The starting design is a nanobody, modelled with all three CDR loops against a helical surface of its target, an AAA family ATPase from Peptostreptococcaceae.

Target sequence: MSKVIMMCGVCGSGKTTFAKKKEKEGFIRISIDEEMWKLYGARGIDYPNDNYEELSSIVESKLQNDIVNYIKEDKNLVIDFSFWNKSTRKYYKNFLEELGADIQLIYLKIDKETLKKRIESRNKNHDANSQFIDEKTFEMYYNGFEEPKDEGEVVITFFDK

Starting nanobody: QVQLVESGGGLVQVGGSLRLSCVVSGSDFRHATVGWYRQAPGKRREMVADILTVVLINYAGSVKGRFTISRDNAKKTSYLQMNNVKPEDTGVYYCRLDTDGDYWGQGTQVTVSS

Co-folded model of the target and the binder:
Amino acid sequence: MSKVIMMCGVCGSGKTTFAKKKEKEGFIRISIDEEMWKLYGARGIDYPNDNYEELSSIVESKLQNDIVNYIKEDKNLVIDFSFWNKSTRKYYKNFLEELGADIQLIYLKIDKETLKKRIESRNKNHDANSQFIDEKTFEMYYNGFEEPKDEGEVVITFFDK
Amino acid sequence: QVQLVESGGGLVQVGGSLRLSCVVSGSDFRHATVGWYRQAPGKRREMVADILTVVLINYAGSVKGRFTISRDNAKKTSYLQMNNVKPEDTGVYYCRLDTDGDYWGQGTQVTVSS
Repeated sequence: MSKVIMMCGVCGSGKTTFAKKKEKEGFIRISIDEEMWKLYGARGIDYPNDNYEELSSIVESKLQNDIVNYIKEDKNLVIDFSFWNKSTRKYYKNFLEELGADIQLIYLKIDKETLKKRIESRNKNHDANSQFIDEKTFEMYYNGFEEPKDEGEVVITFFDK
Repeated sequence: QVQLVESGGGLVQVGGSLRLSCVVSGSDFRHATVGWYRQAPGKRREMVADILTVVLINYAGSVKGRFTISRDNAKKTSYLQMNNVKPEDTGVYYCRLDTDGDYWGQGTQVTVSS
């Protein structure tokens, strides 16, 4: 029976770092941001922002096929998608339950001030997981995030220290 | 506001084919399970097929091998291709969207005649 971790948290919360630690433990890491970067490059630079929805849909469908195959092979997975909203989390739980997976939703709940500091530091980097985020964009992501509640989440309030 | 609109129903001869469509608005269609259900006169509504991903599809035993469910996320549309139809396929066909709520269309009538 596959163990599947769903990563949840606002940008800067440490989802990718957590997922990479699980990868070192033998979990297969599935990341939509890294797959988008690999296939298409930097959002808003190598392809227009208006194309993001279409391209990410193609990539997500590919990754869903990969997830099905890995679970059939009894592999453990860590899924590093945004999971910012309740409906998407419910959809993936239903999808993974249909495959017989043992699901864990991990919510990295980090205070807003710490998130801002981490984003400022991360903005100096240039990779798939270090897209520049100004304060206005961060506020939009933070305020739009639908915090999990009564979804079986495991809450972690101190990570990356 | 989530809306589901079925179309493509009508009269079809035994052994014939028909394609139903369900167009969805007001939701994140990409992250929803789409189902097709049917209700014959005097019977309970029954599952025909559902589609979670393009590769994770379930069929009722009575339609397996004859019907094909598909989805087009760009058009927010699900299709039910009905082949080799039988008299027992007669009924009202409903589209269902399972997301953070449970939504149904108004239904489209399919009548199989000899």

Both chains are numbered sequentially, with no antibody numbering scheme. In CDR1, Arg30 and His31 meet an acidic patch formed by target Glu53 and Glu60. CDR2 lies against target Tyr91 and Phe95, while CDR3 reaches target Ser87 and Lys90. Every structure here is a prediction, and every outcome is scored from those models rather than measured.

What does p.Val55Ile do in CDR2? The valine rests against target Asn65.

Result: Predicted affinity falls, and the start remains the current lead. The mutant cannot be placed reliably, so the cost of the extra carbon goes unexplained.

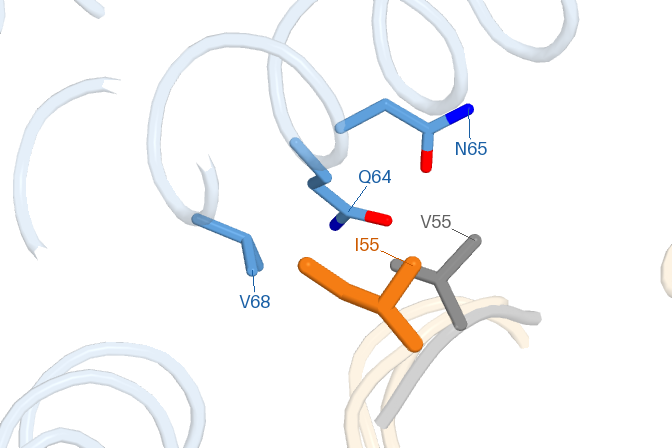
The p.Val55Ile edit, overlaid on the earlier pose, with the old side chain gray, the new one orange and target Gln64, Asn65 and Val68 blue. In every panel, a dashed line is a polar contact in that particular model; the text counts only contacts that most of the models share.

How does p.Thr99Asn fare in CDR3? The threonine's backbone hydrogen-bonds to target Lys90.

Result: Predicted affinity rises, making this the current lead. Asn99 has no stable contact, but the nanobody shifts. Arg30 trades its hydrogen bond to the target's Glu53 backbone for bonds to Ser57 and the Ser56 backbone, so the benefit may be indirect.

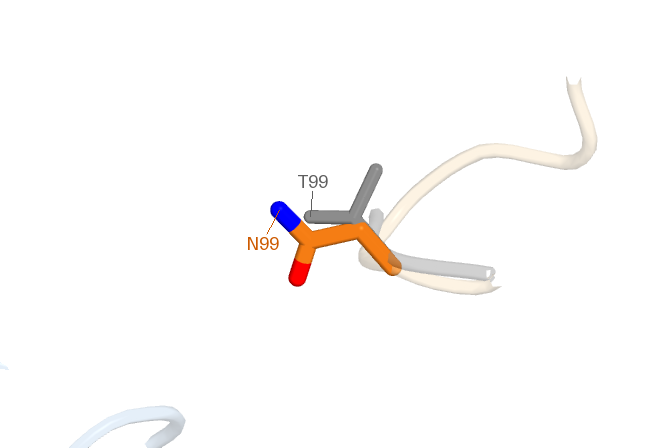
The p.Thr99Asn edit, with the old binder overlaid on the new pose and no target residue near enough to draw.

What happens with p.Arg30Ser? This arginine forms salt bridges with target Glu53 and Glu60, and hydrogen bonds with Ser56 and Ser57.

Result: Predicted affinity falls sharply, and no dependable pose emerges. Serine probably lacks the reach and charge to engage the acidic patch.

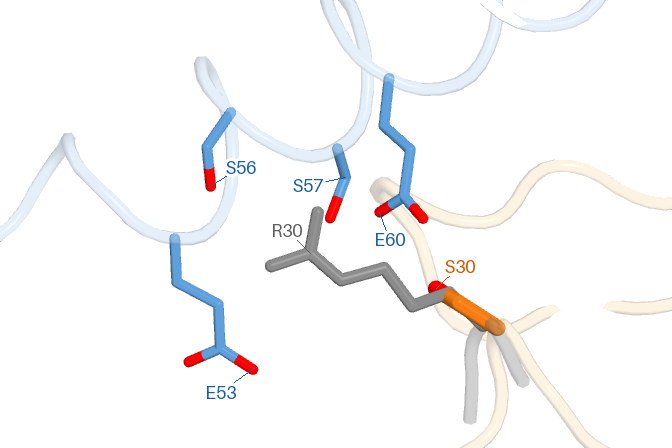
The p.Arg30Ser edit beside target Glu53, Ser56, Ser57 and Glu60.

What about p.Thr53Leu in CDR2? In the current lead, the threonine lies against target Tyr91 and Phe95.

Result: The mutant is far inferior by the score. Leucine touches target Gln64 and Phe95, and the pose moves, undoing the bonds Arg30 had gained. The larger side chain may unsettle this particular arrangement.

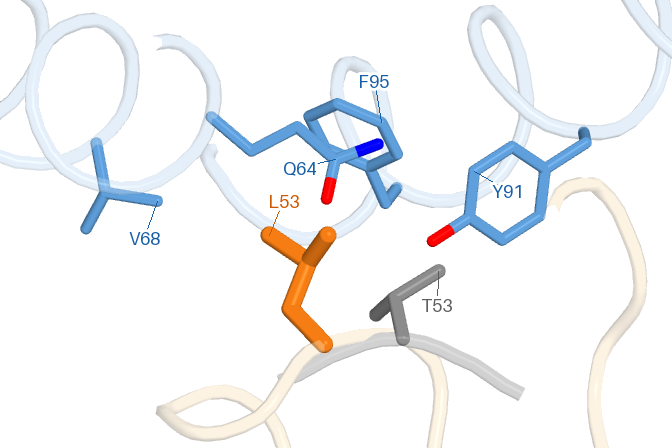
The p.Thr53Leu edit with target Gln64, Val68, Tyr91 and Phe95.

How does p.Thr33Arg + p.Thr53Leu + p.Ile57Thr compare? Thr53 touches the target's aromatic pair, while Thr33 in CDR1 and Ile57 in CDR2 have no regular partners.

Result: Predicted affinity falls. Arg33 forms a salt bridge with target Glu98, Leu53 meets Gln64 and Phe95, and Thr57 stays free. Binder Val55, however, loses the packing it had acquired on target Phe95, Glu98 and Leu99. No single edit can be blamed.

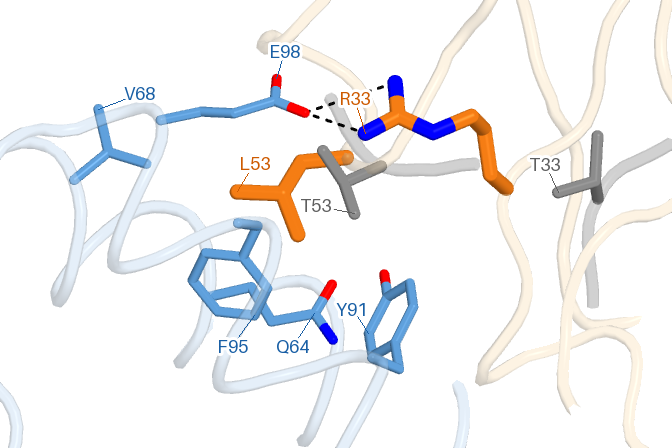
The p.Thr53Leu and p.Thr33Arg edits near target Gln64, Phe95 and Glu98.

What comes of p.Thr53Leu + p.Asn58Asp + p.Asp100Met? Thr53 again starts against target Tyr91 and Phe95; neither Asn58 in CDR2 nor Asp100 in CDR3 holds a steady contact.

Result: There is a large drop in predicted affinity, with no trustworthy pose. Leu53, already costly in this background, may contribute.

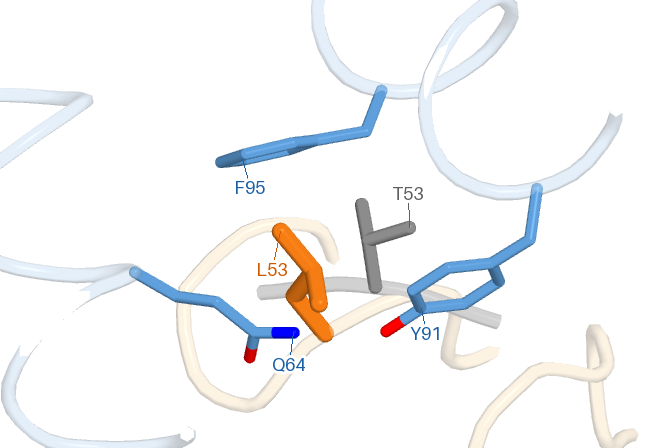
The p.Thr53Leu edit beside target Gln64, Tyr91 and Phe95.

Where does p.Arg30Gln + p.Leu52Thr + p.Leu56Tyr land? Arg30 engages the acidic patch. In CDR2, Leu52 touches target Tyr91, and Leu56 touches target Asn94 and Glu98.

Result: It is much inferior by the score, and its placement is uncertain. Losing the charge at position 30 is a plausible cause, though both leucines change too.

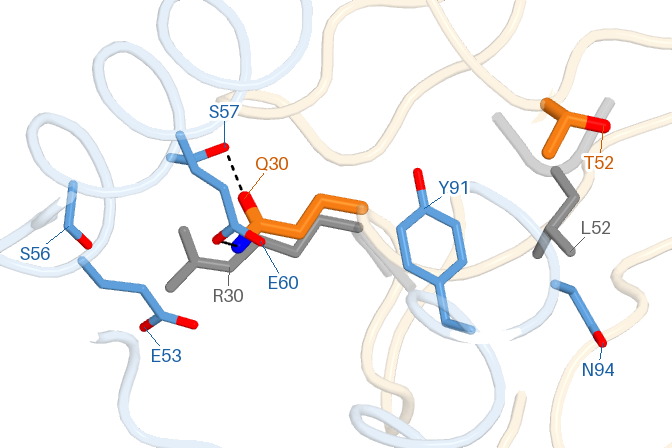
The p.Arg30Gln and p.Leu52Thr edits with target Glu53, Glu60, Tyr91 and Asn94.

What is the effect of p.His31Tyr + p.Thr33Arg + p.Thr53Val? His31 hydrogen-bonds to target Glu60 and Thr88 and leans on Tyr91. Thr33 is unengaged, and Thr53 contacts the aromatic pair.

Result: Predicted affinity falls. Arg33 pairs with target Glu98, and Val53 touches Gln64 and Phe95. Tyr31 keeps the Glu60 bond and reaches target Tyr92, but loses the Thr88 bond, suggesting that histidine fits this polar site better.

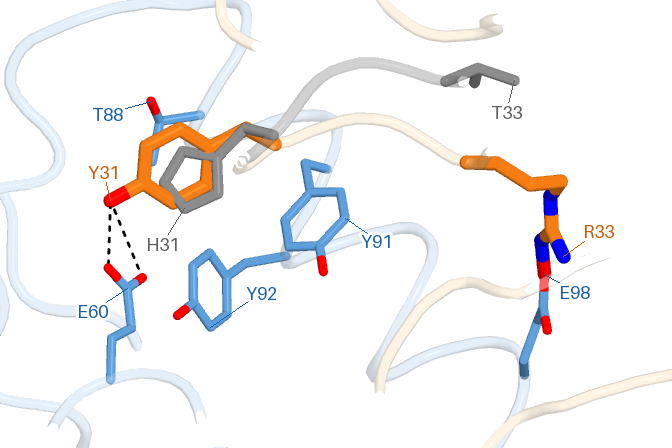
The p.His31Tyr and p.Thr33Arg edits among target Glu60, Thr88, Tyr91, Tyr92 and Glu98.

How about p.Thr33Arg + p.Ile57Thr + p.Asp100Met? None of the outgoing residues contacts the target consistently.

Result: Superior by the score, this mutant becomes the current lead with all three edits. Arg33 bridges to target Glu98, Thr57 remains free, and Met100 lies along target Lys86, Ser87 and Lys90. Methionine's flexible, nonpolar chain plausibly suits the hydrocarbon stems of those lysines. The earlier mutant with Arg33 and Thr57 carried Leu53 and Asp100 and lost ground, so either difference could matter.

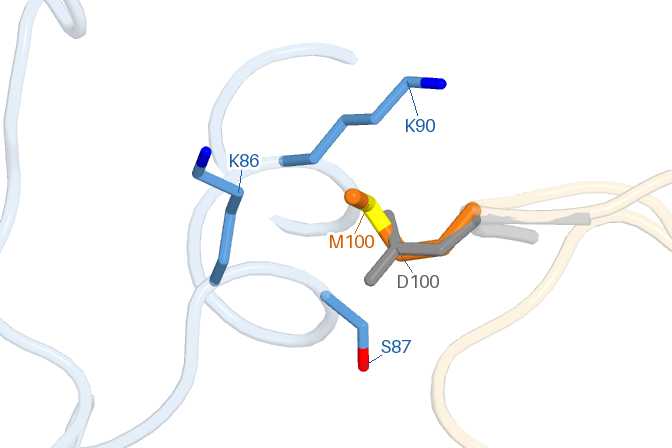
The p.Asp100Met edit by target Lys86, Ser87 and Lys90, with the old binder overlaid on the new pose.

What follows from p.His31Tyr + p.Asn99Ser + p.Met100Asp? His31 bonds to target Glu60 and Thr88. Asn99 now bonds to the target's Ser87 backbone and, through its own backbone, to Lys90. Met100 covers the lysine stems.

Result: Predicted affinity falls steeply. Tyr31 again loses the Thr88 bond, Ser99 keeps only the Lys90 bond, and Asp100 merely grazes Ser87. The combined losses in two loops probably explain the drop.

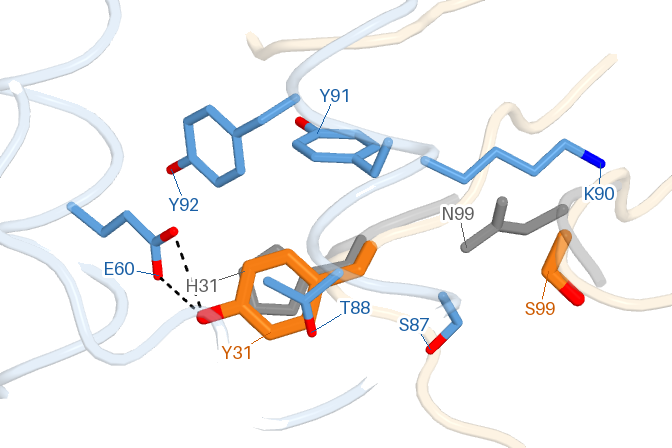
The p.His31Tyr and p.Asn99Ser edits with target Glu60, Ser87, Thr88 and Lys90.

And p.Asn99Ser + p.Met100Asp + p.Gly101Asp, all in CDR3? Asn99 and Met100 hold the target around Ser87 and Lys90, while Gly101 has no lasting contact.

Result: The mutant is inferior by the score. Ser99 hardly reaches Lys90, Asp100 touches only Ser87, and Asp101 finds no partner. Added negative charge apparently cannot replace the lost contacts, even near lysines. The milder fall than in the previous mutant hints that keeping His31 helps.

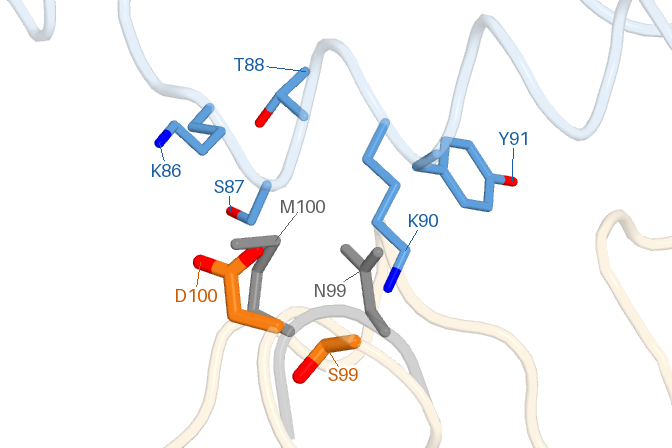
The p.Asn99Ser and p.Met100Asp edits near target Lys86, Ser87 and Lys90.

How does CDR1 respond to p.Asp28Thr + p.Arg30Thr + p.Arg33Asn? Asp28 brushes target Ser87 and Thr88, while Arg30 and Arg33 pair with target Glu60 and Glu98, respectively.

Result: Predicted affinity plunges, and the model settles on no convincing pose. Removing both positive charges opposite the glutamates is the likely reason.

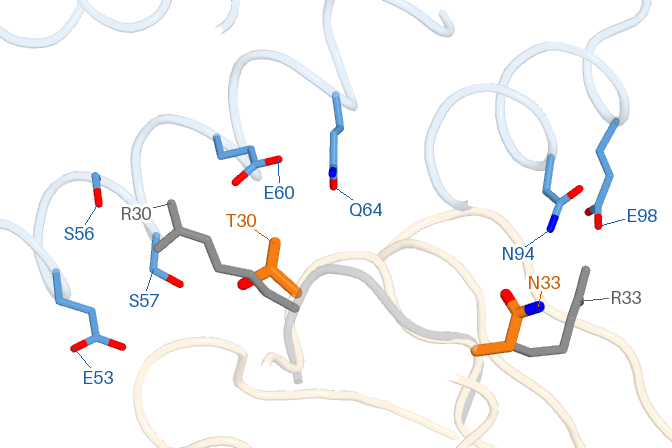
The p.Arg30Thr and p.Arg33Asn edits, overlaid on the earlier pose, with target Glu53, Glu60 and Glu98.

What does p.Thr53Leu + p.Val54Pro + p.Gly101Asp bring? Thr53 now sits against target Gln64 and Phe95, its CDR2 neighbor Val54 skims target Ser61, and Gly101 is free.

Result: Predicted affinity rises, and all three edits enter the current lead. Leu53 keeps the same partners, Pro54 and Asp101 make no firm contact, and binder Leu56 adds packing on target Glu98. Proline might stiffen the loop in a shape that accommodates leucine, but the contacts do not settle which edit helps.

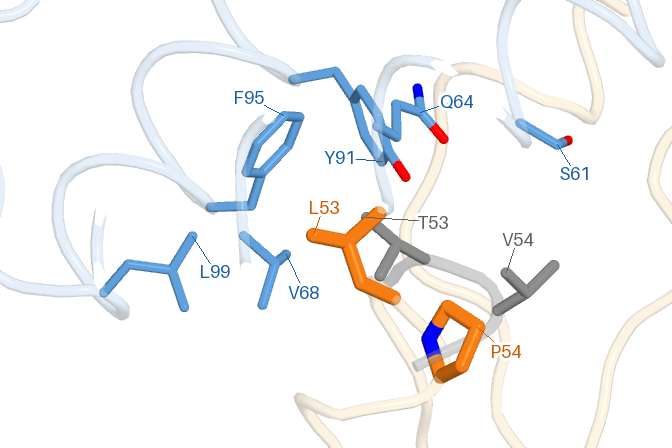
The p.Thr53Leu and p.Val54Pro edits beside target Ser61, Gln64 and Phe95.

What difference does p.Leu53Ala make? The leucine lies against target Gln64 and Phe95.

Result: Predicted affinity is essentially unchanged, and the current lead keeps Leu53. Alanine touches only Phe95, while binder Asn99 gains a hydrogen bond to target Ser87. Bulk at position 53 seems dispensable here.

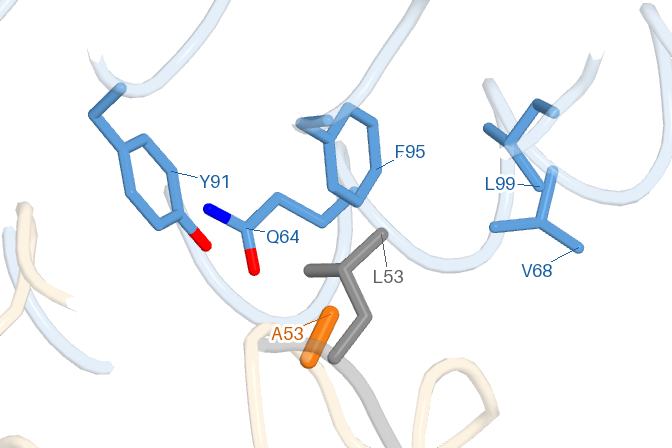
The p.Leu53Ala edit with target Gln64, Tyr91 and Phe95.

How does p.Arg30Lys + p.Leu52Ile + p.Leu53Val perform? Arg30 contacts target Glu53, Ser56, Ser57 and Glu60. Leu52 rests on target Tyr91, Asn94 and Phe95, and Leu53 on Gln64 and Phe95.

Result: It is inferior by the score. Ile52 and Val53 keep their predecessors' partners, but Lys30 retains only the Glu60 salt bridge. This suggests that arginine's broad, hydrogen-bonding tip matters beyond its charge, although the edit is not isolated.

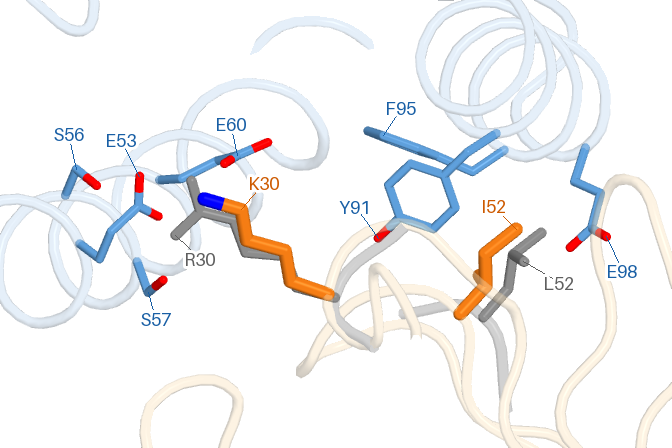
The p.Leu52Ile and p.Arg30Lys edits with target Glu53, Glu60, Tyr91 and Phe95.

What happens under p.Arg30His + p.His31Leu + p.Arg33Lys? Arg30 and His31 share target Glu60, His31 also bonds to Thr88, and Arg33 pairs with Glu98.

Result: Predicted affinity falls a long way, leaving no credible pose. Histidine is shorter than arginine and mostly neutral, and leucine's side chain cannot hydrogen-bond, so CDR1 probably loses its polar fit.

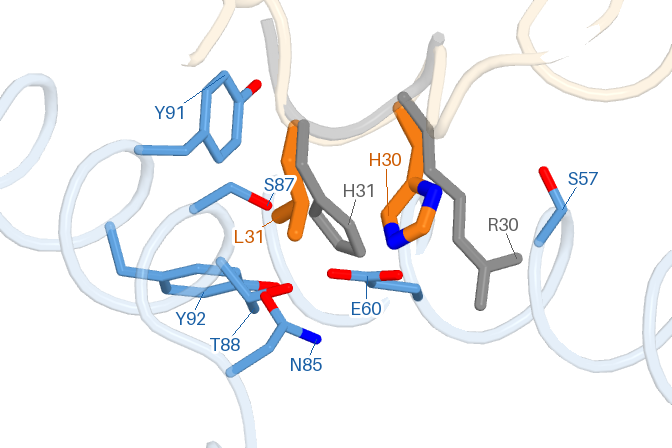
The p.His31Leu and p.Arg30His edits, overlaid on the earlier pose, near target Ser57, Glu60, Thr88 and Tyr91.

The best design overall carries p.Thr33Arg + p.Thr53Leu + p.Val54Pro + p.Ile57Thr + p.Thr99Asn + p.Asp100Met + p.Gly101Asp. Its predicted affinity is far above the start's, and its interface is modelled with confidence.

Final nanobody: QVQLVESGGGLVQVGGSLRLSCVVSGSDFRHARVGWYRQAPGKRREMVADILLPVLTNYAGSVKGRFTISRDNAKKTSYLQMNNVKPEDTGVYYCRLDNMDDYWGQGTQVTVSS

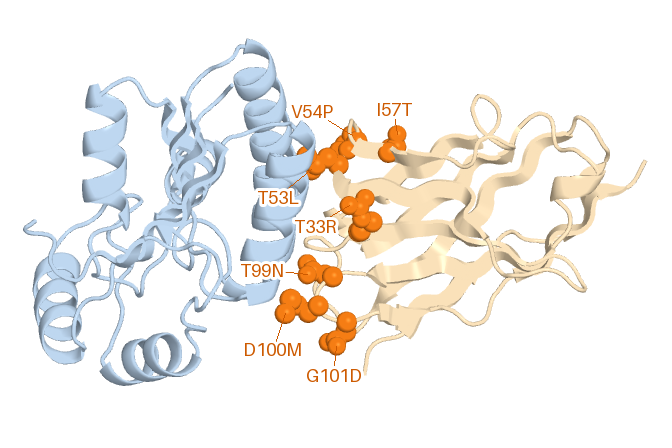
The final complex, with the target pale blue, the binder pale orange and side chains that differ from the start as orange spheres.

Against this target, the predictions favor a polar, positively charged CDR1: Arg30 at target Glu53, Ser56, Ser57 and Glu60, His31 between Glu60 and Thr88, and Arg33 opposite Glu98. They favor nonpolar CDR2 side chains, with Leu52 and Leu56 around target Phe95 and Val55 against Val68. Position 53 depends on context, accepting leucine or alanine in the final background. In CDR3, they favor Asn99 bonding to target Ser87 and Lys90, with Met100 along the lysine stems.

The main thing to avoid is replacing Arg30, since every mutant that does so scores lower. The predictions also discourage isoleucine at 55 and, though tested only alongside other edits, tyrosine or leucine at 31 and swapping Asn99 and Met100 for serine and aspartate.